# A minibinder for the tRNA methyltransferase TrmK

The binder covered an exposed β-strand edge on TrmK, a tRNA (adenine(22)-N(1))-methyltransferase from Peptostreptococcaceae, along with the hydrophobic side chains flanking that edge and a neighbouring glutamate-rich surface. The 63-residue starting design paired its second strand with the target's strand and laid its first helix against the sheet.

Target sequence: LLEANKEVAHSVEKLILQPMQAQEELRRYLLNNGYEILNECLEKEDFRLYEIIEARYTGKNTTVDDEINYEVSQKLIENKDELLEEFIDNKIKKYNNIIEKLGDKNSEAVIFKRNLANEKIEKLKNLI

Starting binder sequence: MLEDFKYKAFFLLVDGKWVLVIGFGDDDDDDDFTRESFFRRTKRFLKKNGYYNPILIAFFTLQ

Every structure and binding effect here is a computed estimate, plausible but never measured. Each variant was built on the running best.

1. The predicted binding call for Met1→Ser/Asn49→Gln was a gain over the starting design. Binder Ser1 gave up methionine's contact with target Glu25. In the binder's helix, the longer Gln49 hydrogen-bonded to target Asn39, which asparagine had only grazed. That extra reach may have helped, though neither mutation was tested alone. Both were carried forward.

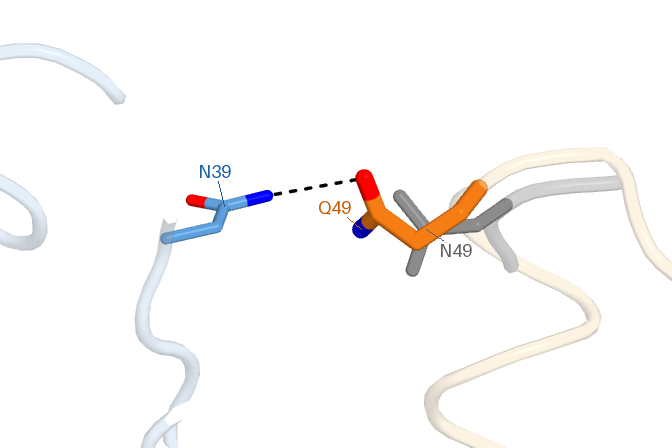
Asn49→Gln beside target Asn39, with the old side chain gray, the new one orange and the target blue. Dashes in these pictures mark polar contacts in a single prediction; the text counts only contacts that most of the models share.

2. Against the running best, Tyr7→Val/Phe45→Tyr/Leu46→Met likely lost on predicted binding. Binder Val7 and Met46 still touched target Leu1 and Ile16, respectively, while Tyr45 added hydrogen bonds to target Asn39 and Glu54. Packing against target Ala22 and Val12 diminished elsewhere, perhaps outweighing the new polar contacts.

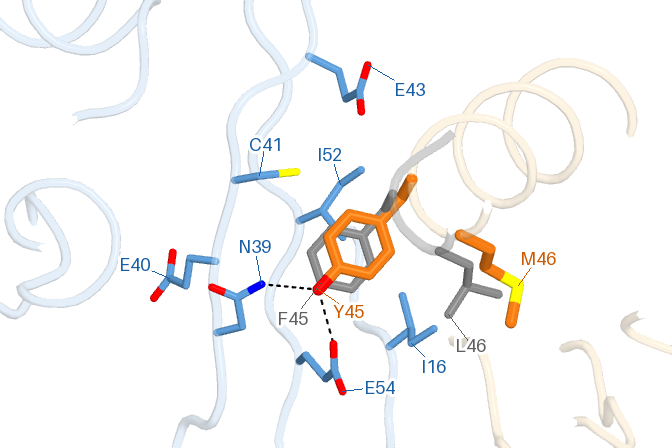
Phe45→Tyr/Leu46→Met with target Ile16, Asn39, Cys41, Ile52 and Glu54.

3. Compared with the running best, the binder carrying Ile22→Val/Phe38→Gln showed a loss of computed affinity. The shorter Val22 maintained the binder's strand pairing but no longer reached target Leu1. In the helix, Gln38 lacked the ring's packing against target Gln18 and Met20. Either loss of nonpolar contact could have been responsible.

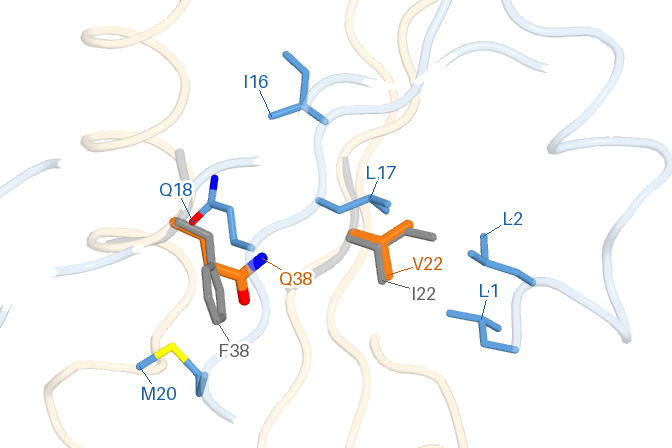
Ile22→Val/Phe38→Gln with target Leu1, Leu17, Gln18 and Met20.

4. The modelled binding call for Tyr7→Lys was a large loss. Tyrosine, on the binder's first strand, had rested against target Leu1. The variant could not be placed reliably on the target, leaving no new contacts to explain the result.

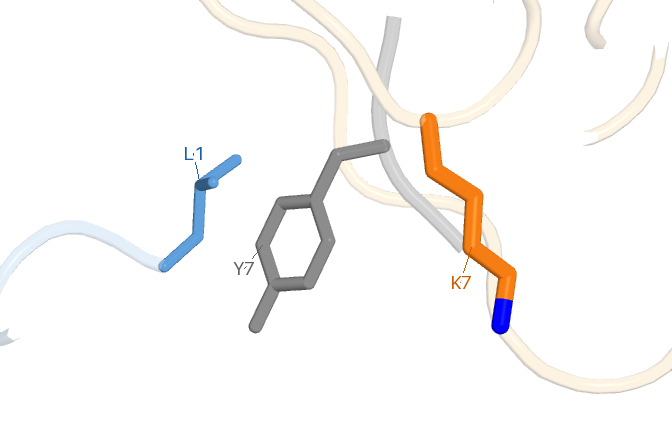
Tyr7→Lys beside target Leu1.

5. Against the running best, Trp18→Glu/Phe24→Met/Phe38→Ile was predicted to win on binding. Binder positions 18 and 24 retained their backbone hydrogen bonds along the strand edge, but the mutations shed packing against target Val12, Leu26 and Met20, respectively. Elsewhere, binder Leu2 met target Tyr29, and binder Phe60 met target Asn5. These exchanges did not clearly explain the gain. All three mutations were kept.

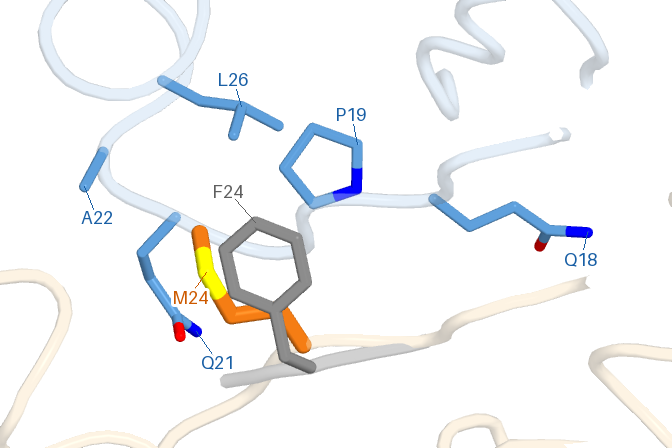
Phe24→Met with target Gln18, Pro19 and Leu26.

6. Relative to the running best, the binder carrying Met24→Trp showed lower predicted affinity. The indole preserved contact with target Pro19 and also reached Leu17 and Leu26. However, binder Leu2 left target Glu25, Leu26 and Tyr29, suggesting that the bulky ring displaced a useful neighbour.

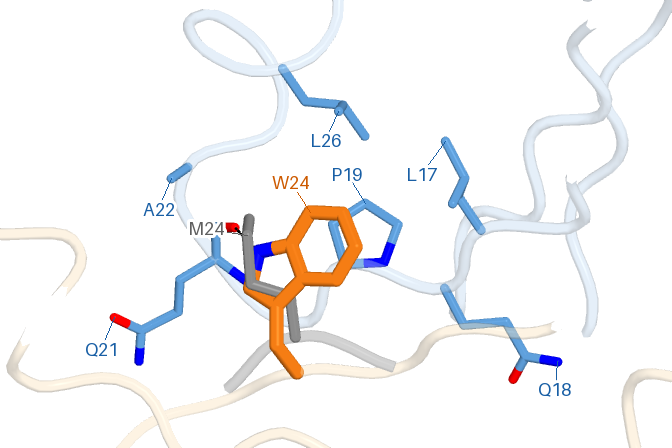
Met24→Trp with target Leu17, Pro19, Gln21 and Leu26.

7. The computed binding call for Met24→Phe/Phe60→Tyr was essentially no change. Binder Phe24 added packing against target Leu1, Leu17 and Leu26, and binder Tyr60 replaced packing against target Asn5 with a hydrogen bond. Contacts lost elsewhere, at target Gln18 and Gln21, may have offset these additions. Neither mutation was kept.

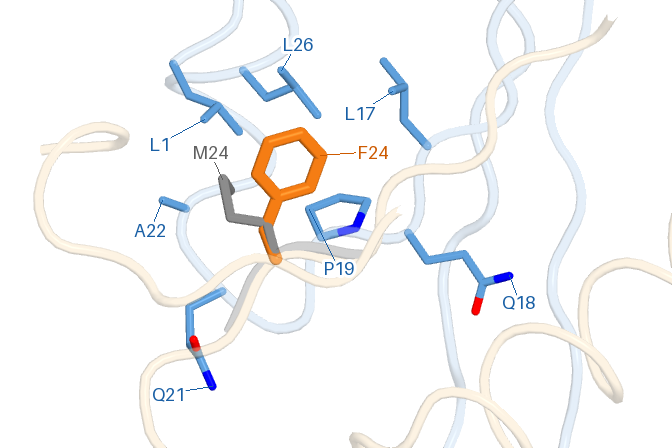
Met24→Phe with target Leu1, Leu17, Pro19 and Leu26.

8. Against the running best, Met24→Glu/Phe33→Ser/Arg41→Leu likely lost heavily on modelled binding. Binder Glu24 brought a charge against nonpolar target Pro19 and Met20, Ser33 let go of target Met20, and Leu41 could not reproduce arginine's hydrogen bond to target Gln18 or its salt bridge with Glu45. Binder Leu2 also lost packing, so several causes were plausible.

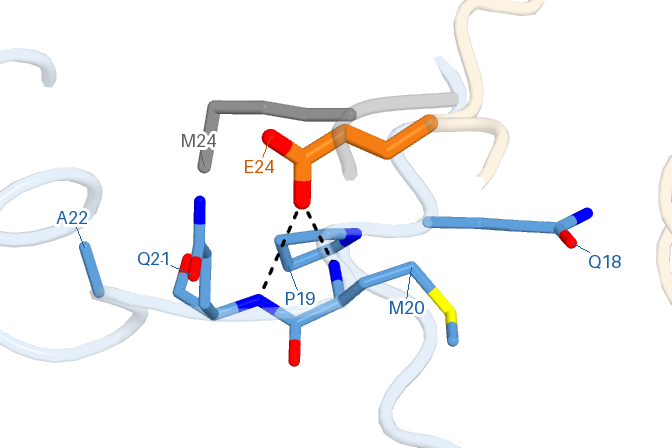
Met24→Glu with target Pro19, Met20 and Gln21.

9. Compared with the running best, the binder carrying Ser1→Lys/Met24→Lys/Lys48→Glu showed a large drop in expected affinity. Binder Lys1 found no stable partner, Lys24 lost the backbone hydrogen bond to target Met20, and Glu48 forfeited the salt bridge with target Glu43. Binder Leu2 again came loose. Position 24 may tolerate either charge poorly, although neither was tested alone.

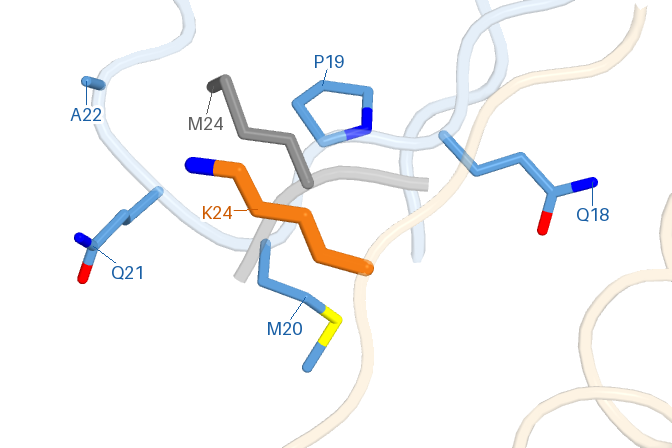
Met24→Lys with target Gln18, Pro19 and Met20.

10. The predicted binding call for Tyr7→Lys/Gly25→Ser was a gain. Binder Lys7 touched target Leu1, as tyrosine had. At the end of the pairing strand, where glycine had made little contact, Ser25 lay against target Met20 and hydrogen-bonded to Gln21. Since Tyr7→Lys alone had fared badly, serine was the likelier contributor, although the background had also changed. Both were carried forward.

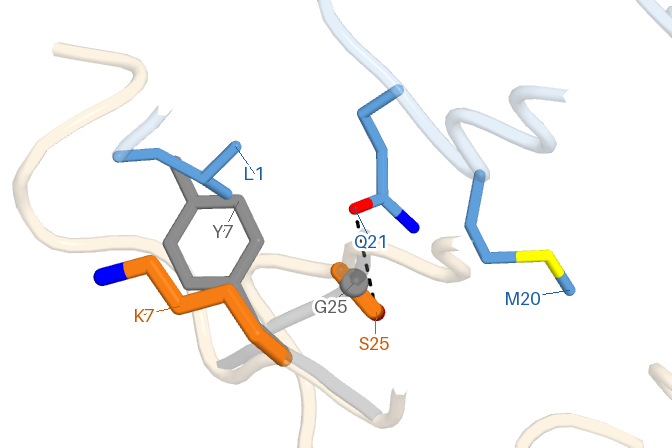
Tyr7→Lys/Gly25→Ser with target Leu1, Met20 and Gln21.

11. Against the running best, Ser25→Gln/Ile38→His/Leu62→Ile was predicted to lose badly on binding. Binder Ser25 had engaged target Met20 and Gln21, Ile38 had brushed target Gln18, and Leu62 had covered target Leu1 and Asn5. No dependable arrangement of the new complex emerged, so the cause remained unclear.

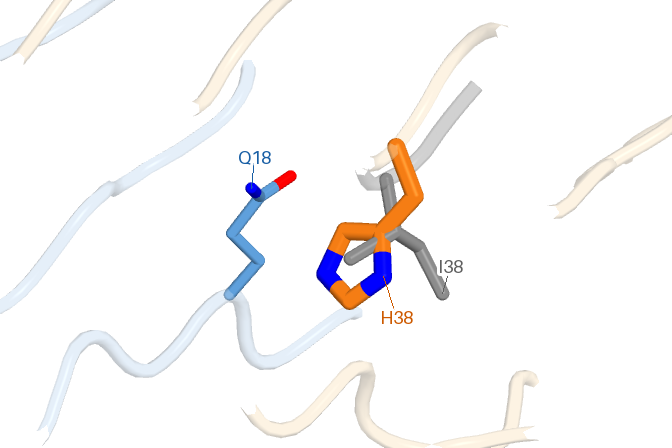
Ile38→His beside target Gln18.

12. Relative to the running best, the binder carrying Leu20→Phe/Asp32→Glu/Arg40→Lys showed about the same computed affinity. Binder Phe20 preserved strand pairing and additionally reached target Val8. Positions 32 and 40 lost their salt bridges with target Arg48 and Glu45, respectively, perhaps cancelling the extra packing. The running best stayed unchanged.

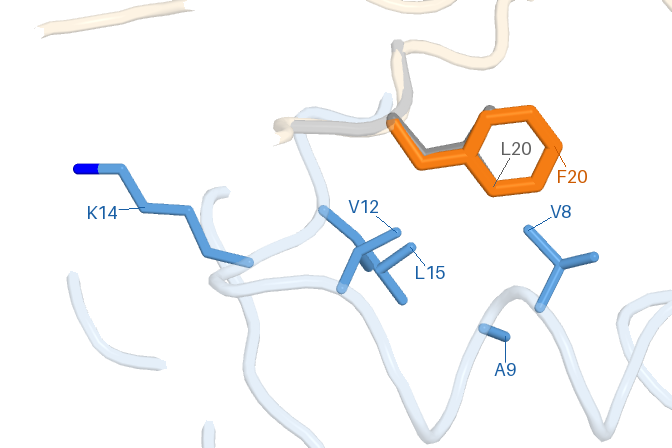
Leu20→Phe with target Val8, Val12 and Leu15.

13. The modelled binding call for Leu2→Lys/Leu20→Ile was a large loss. Binder Ile20 made the same contacts as leucine, whereas Lys2, in the N-terminal loop, abandoned target Glu25 and Leu26. That cast suspicion on position 2, but binder Phe11 also lost target Val8 and Val12, and the β-branched isoleucine could have contributed.

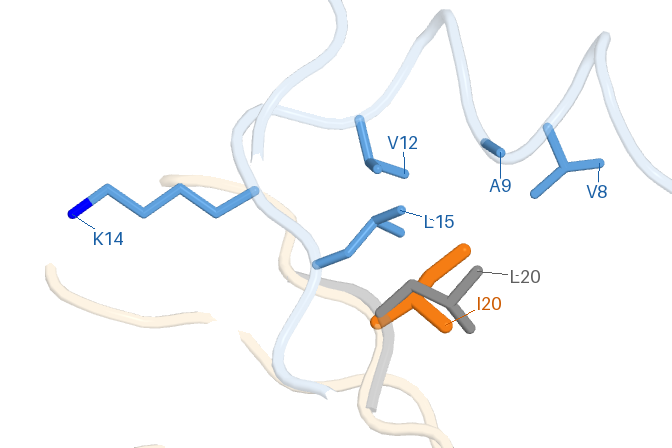
Leu20→Ile with target Val8, Val12 and Leu15.

14. Against the running best, Leu2→Asn/Phe45→Trp likely lost by a wide margin on predicted binding. Binder Trp45 still covered target Ile16, Cys41, Ile52 and Glu54, though its backbone hydrogen bond to Glu43 disappeared. Binder Asn2 left target Glu25 and Leu26, again suggesting that a polar residue was a poor substitute for this leucine.

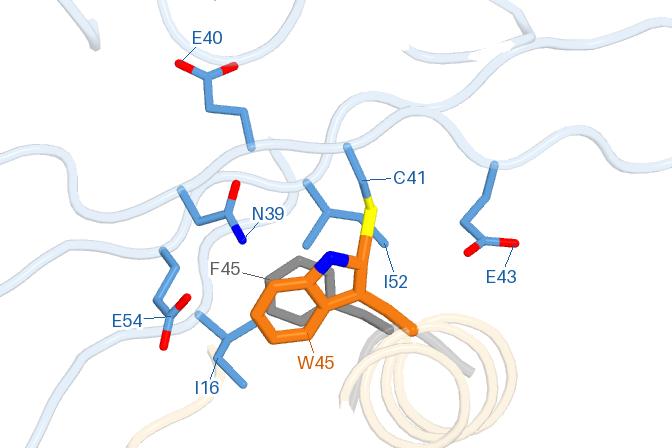
Phe45→Trp with target Ile16, Cys41, Glu43 and Ile52.

15. Compared with the running best, the binder carrying Leu62→His showed a gain in predicted affinity. Near the binder's C terminus, leucine had leaned on target Leu1 and Asn5, whereas histidine only skimmed Leu1. The benefit may have been indirect, since binder Phe60, Ile22 and Ile38 gained packing against target Leu1, Leu2 and Gln18, respectively. The mutation was kept.

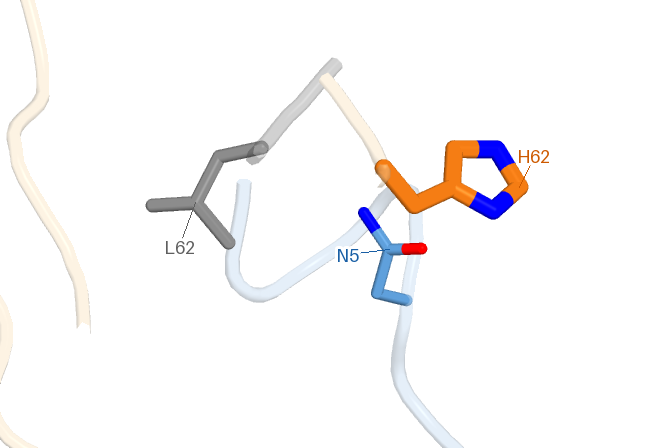
Leu62→His near target Asn5, with the old binder superimposed on the new pose.

16. The computed binding call for Phe5→Met/Asp26→Asn/Tyr51→Phe was no real change. Among these binder loop residues, Met5 took over the ring's packing against target Gln21 and Ala22, and Asn26 retained the backbone hydrogen bond to Gln21. Position 51 lost only a marginal contact with target Lys14. The largely preserved contacts fitted a tie, and the variant was set aside.

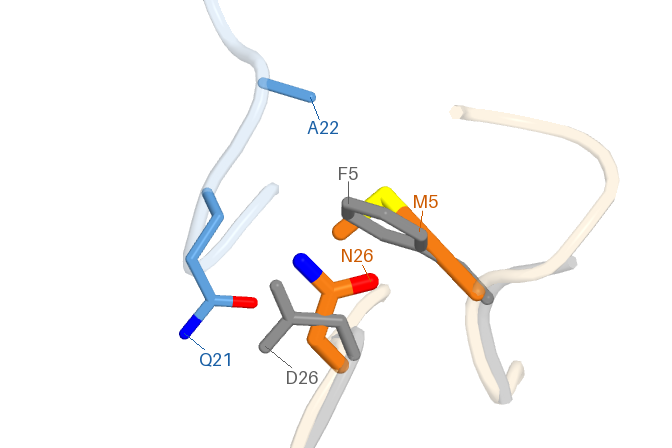
Phe5→Met/Asp26→Asn with target Gln21 and Ala22.

17. Against the running best, Ala9→Arg/Phe11→Pro/Asp27→Glu was expected to lose heavily on binding. Binder Phe11 had covered target Val8 and Val12, while the other two positions had been peripheral. Proline lacks a backbone NH and may have disrupted the binder's first strand, but there was no trustworthy model of the complex to check.

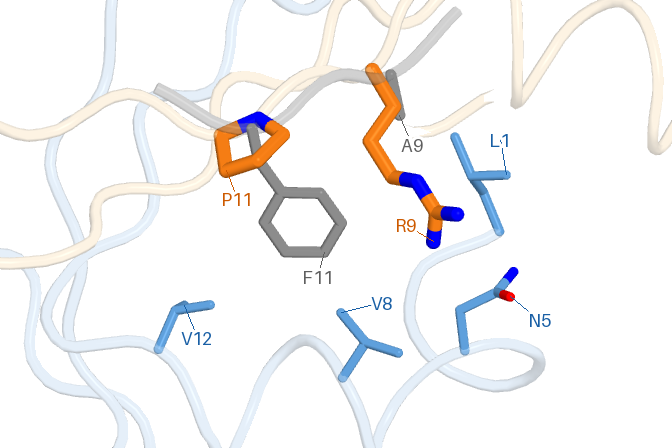
Ala9→Arg/Phe11→Pro with target Leu1, Asn5, Val8 and Val12.

18. Relative to the running best, the binder carrying Asp26→Glu/Asp32→Ser showed essentially unchanged modelled affinity. Binder Glu26 held the same contacts with target Gln21. Binder Ser32 stayed against target Tyr50 and exchanged a salt bridge to Arg48 for a hydrogen bond, possibly compensated by less repulsion from target Glu45. Neither mutation was kept.

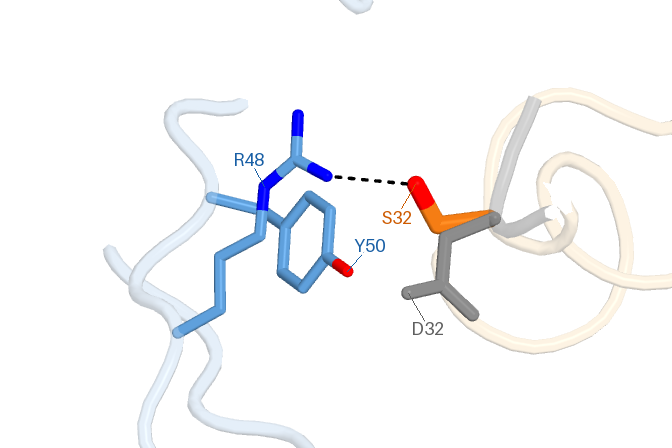
Asp32→Ser with target Arg48 and Tyr50.

19. The predicted binding call for Ser1→Asn/Leu2→Asn was a large loss. Binder Ser1 had made little contact, but Leu2 had nestled against target Ala22, Glu25 and Leu26. Both asparagines merely grazed the start of the target chain, and binder Phe5 left target Gln21 and Ala22. The leucine had probably anchored this whole loop.

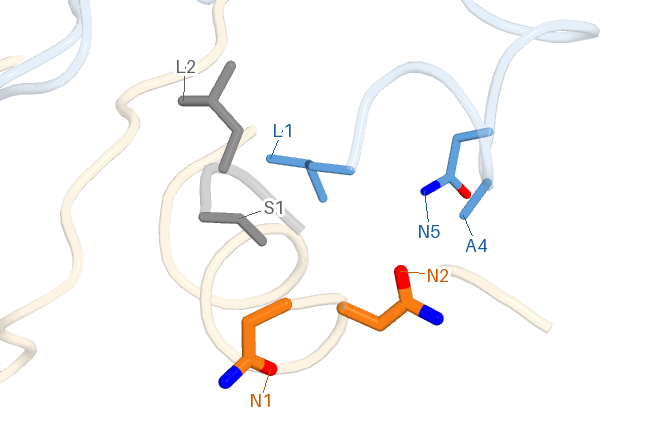
Ser1→Asn/Leu2→Asn with target Leu1, Ala4 and Asn5, the old binder superimposed on the new pose.

The overall best was variant 15, predicted to bind far better than the starting design, with a confidently modelled interface. It carried Met1→Ser/Tyr7→Lys/Trp18→Glu/Phe24→Met/Gly25→Ser/Phe38→Ile/Asn49→Gln/Leu62→His.

Final binder sequence: SLEDFKKKAFFLLVDGKEVLVIGMSDDDDDDDFTRESIFRRTKRFLKKQGYYNPILIAFFTHQ

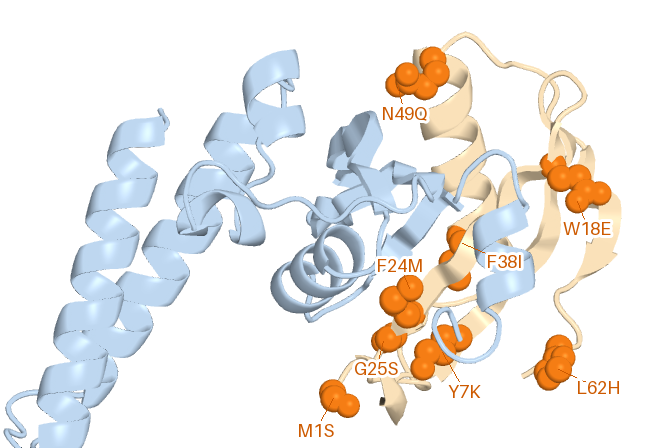
The final complex, with the target pale blue, the binder pale orange and side chains that differ from the start as orange spheres.

The predictions favored a binder whose positions 18 to 24 paired with the target's backbone from Glu13 to Met20, supported by nonpolar side chains. These included binder Leu20, Ile22, methionine or phenylalanine at 24, and Phe11 on the first strand. Small, polar Ser25 appeared to suit target Gln21, while binder Leu2 seemed to fasten the N-terminal loop beside target Leu26.

On the binder's helix, the favored designs placed Phe45 over target Ile16, Cys41 and Ile52, and offered Arg40, Arg41 and Arg44 to target Glu43 and Glu45. Histidine was preferred to leucine at binder position 62, and loop positions 5, 26 and 32 accepted the substitutions tried.

The predictions argued against polar residues at binder position 2, charge or tryptophan at 24, and proline at 11. Of these warnings, only the one against tryptophan rested on an isolated mutation. Extra local contacts often brought no predicted gain when packing elsewhere was lost.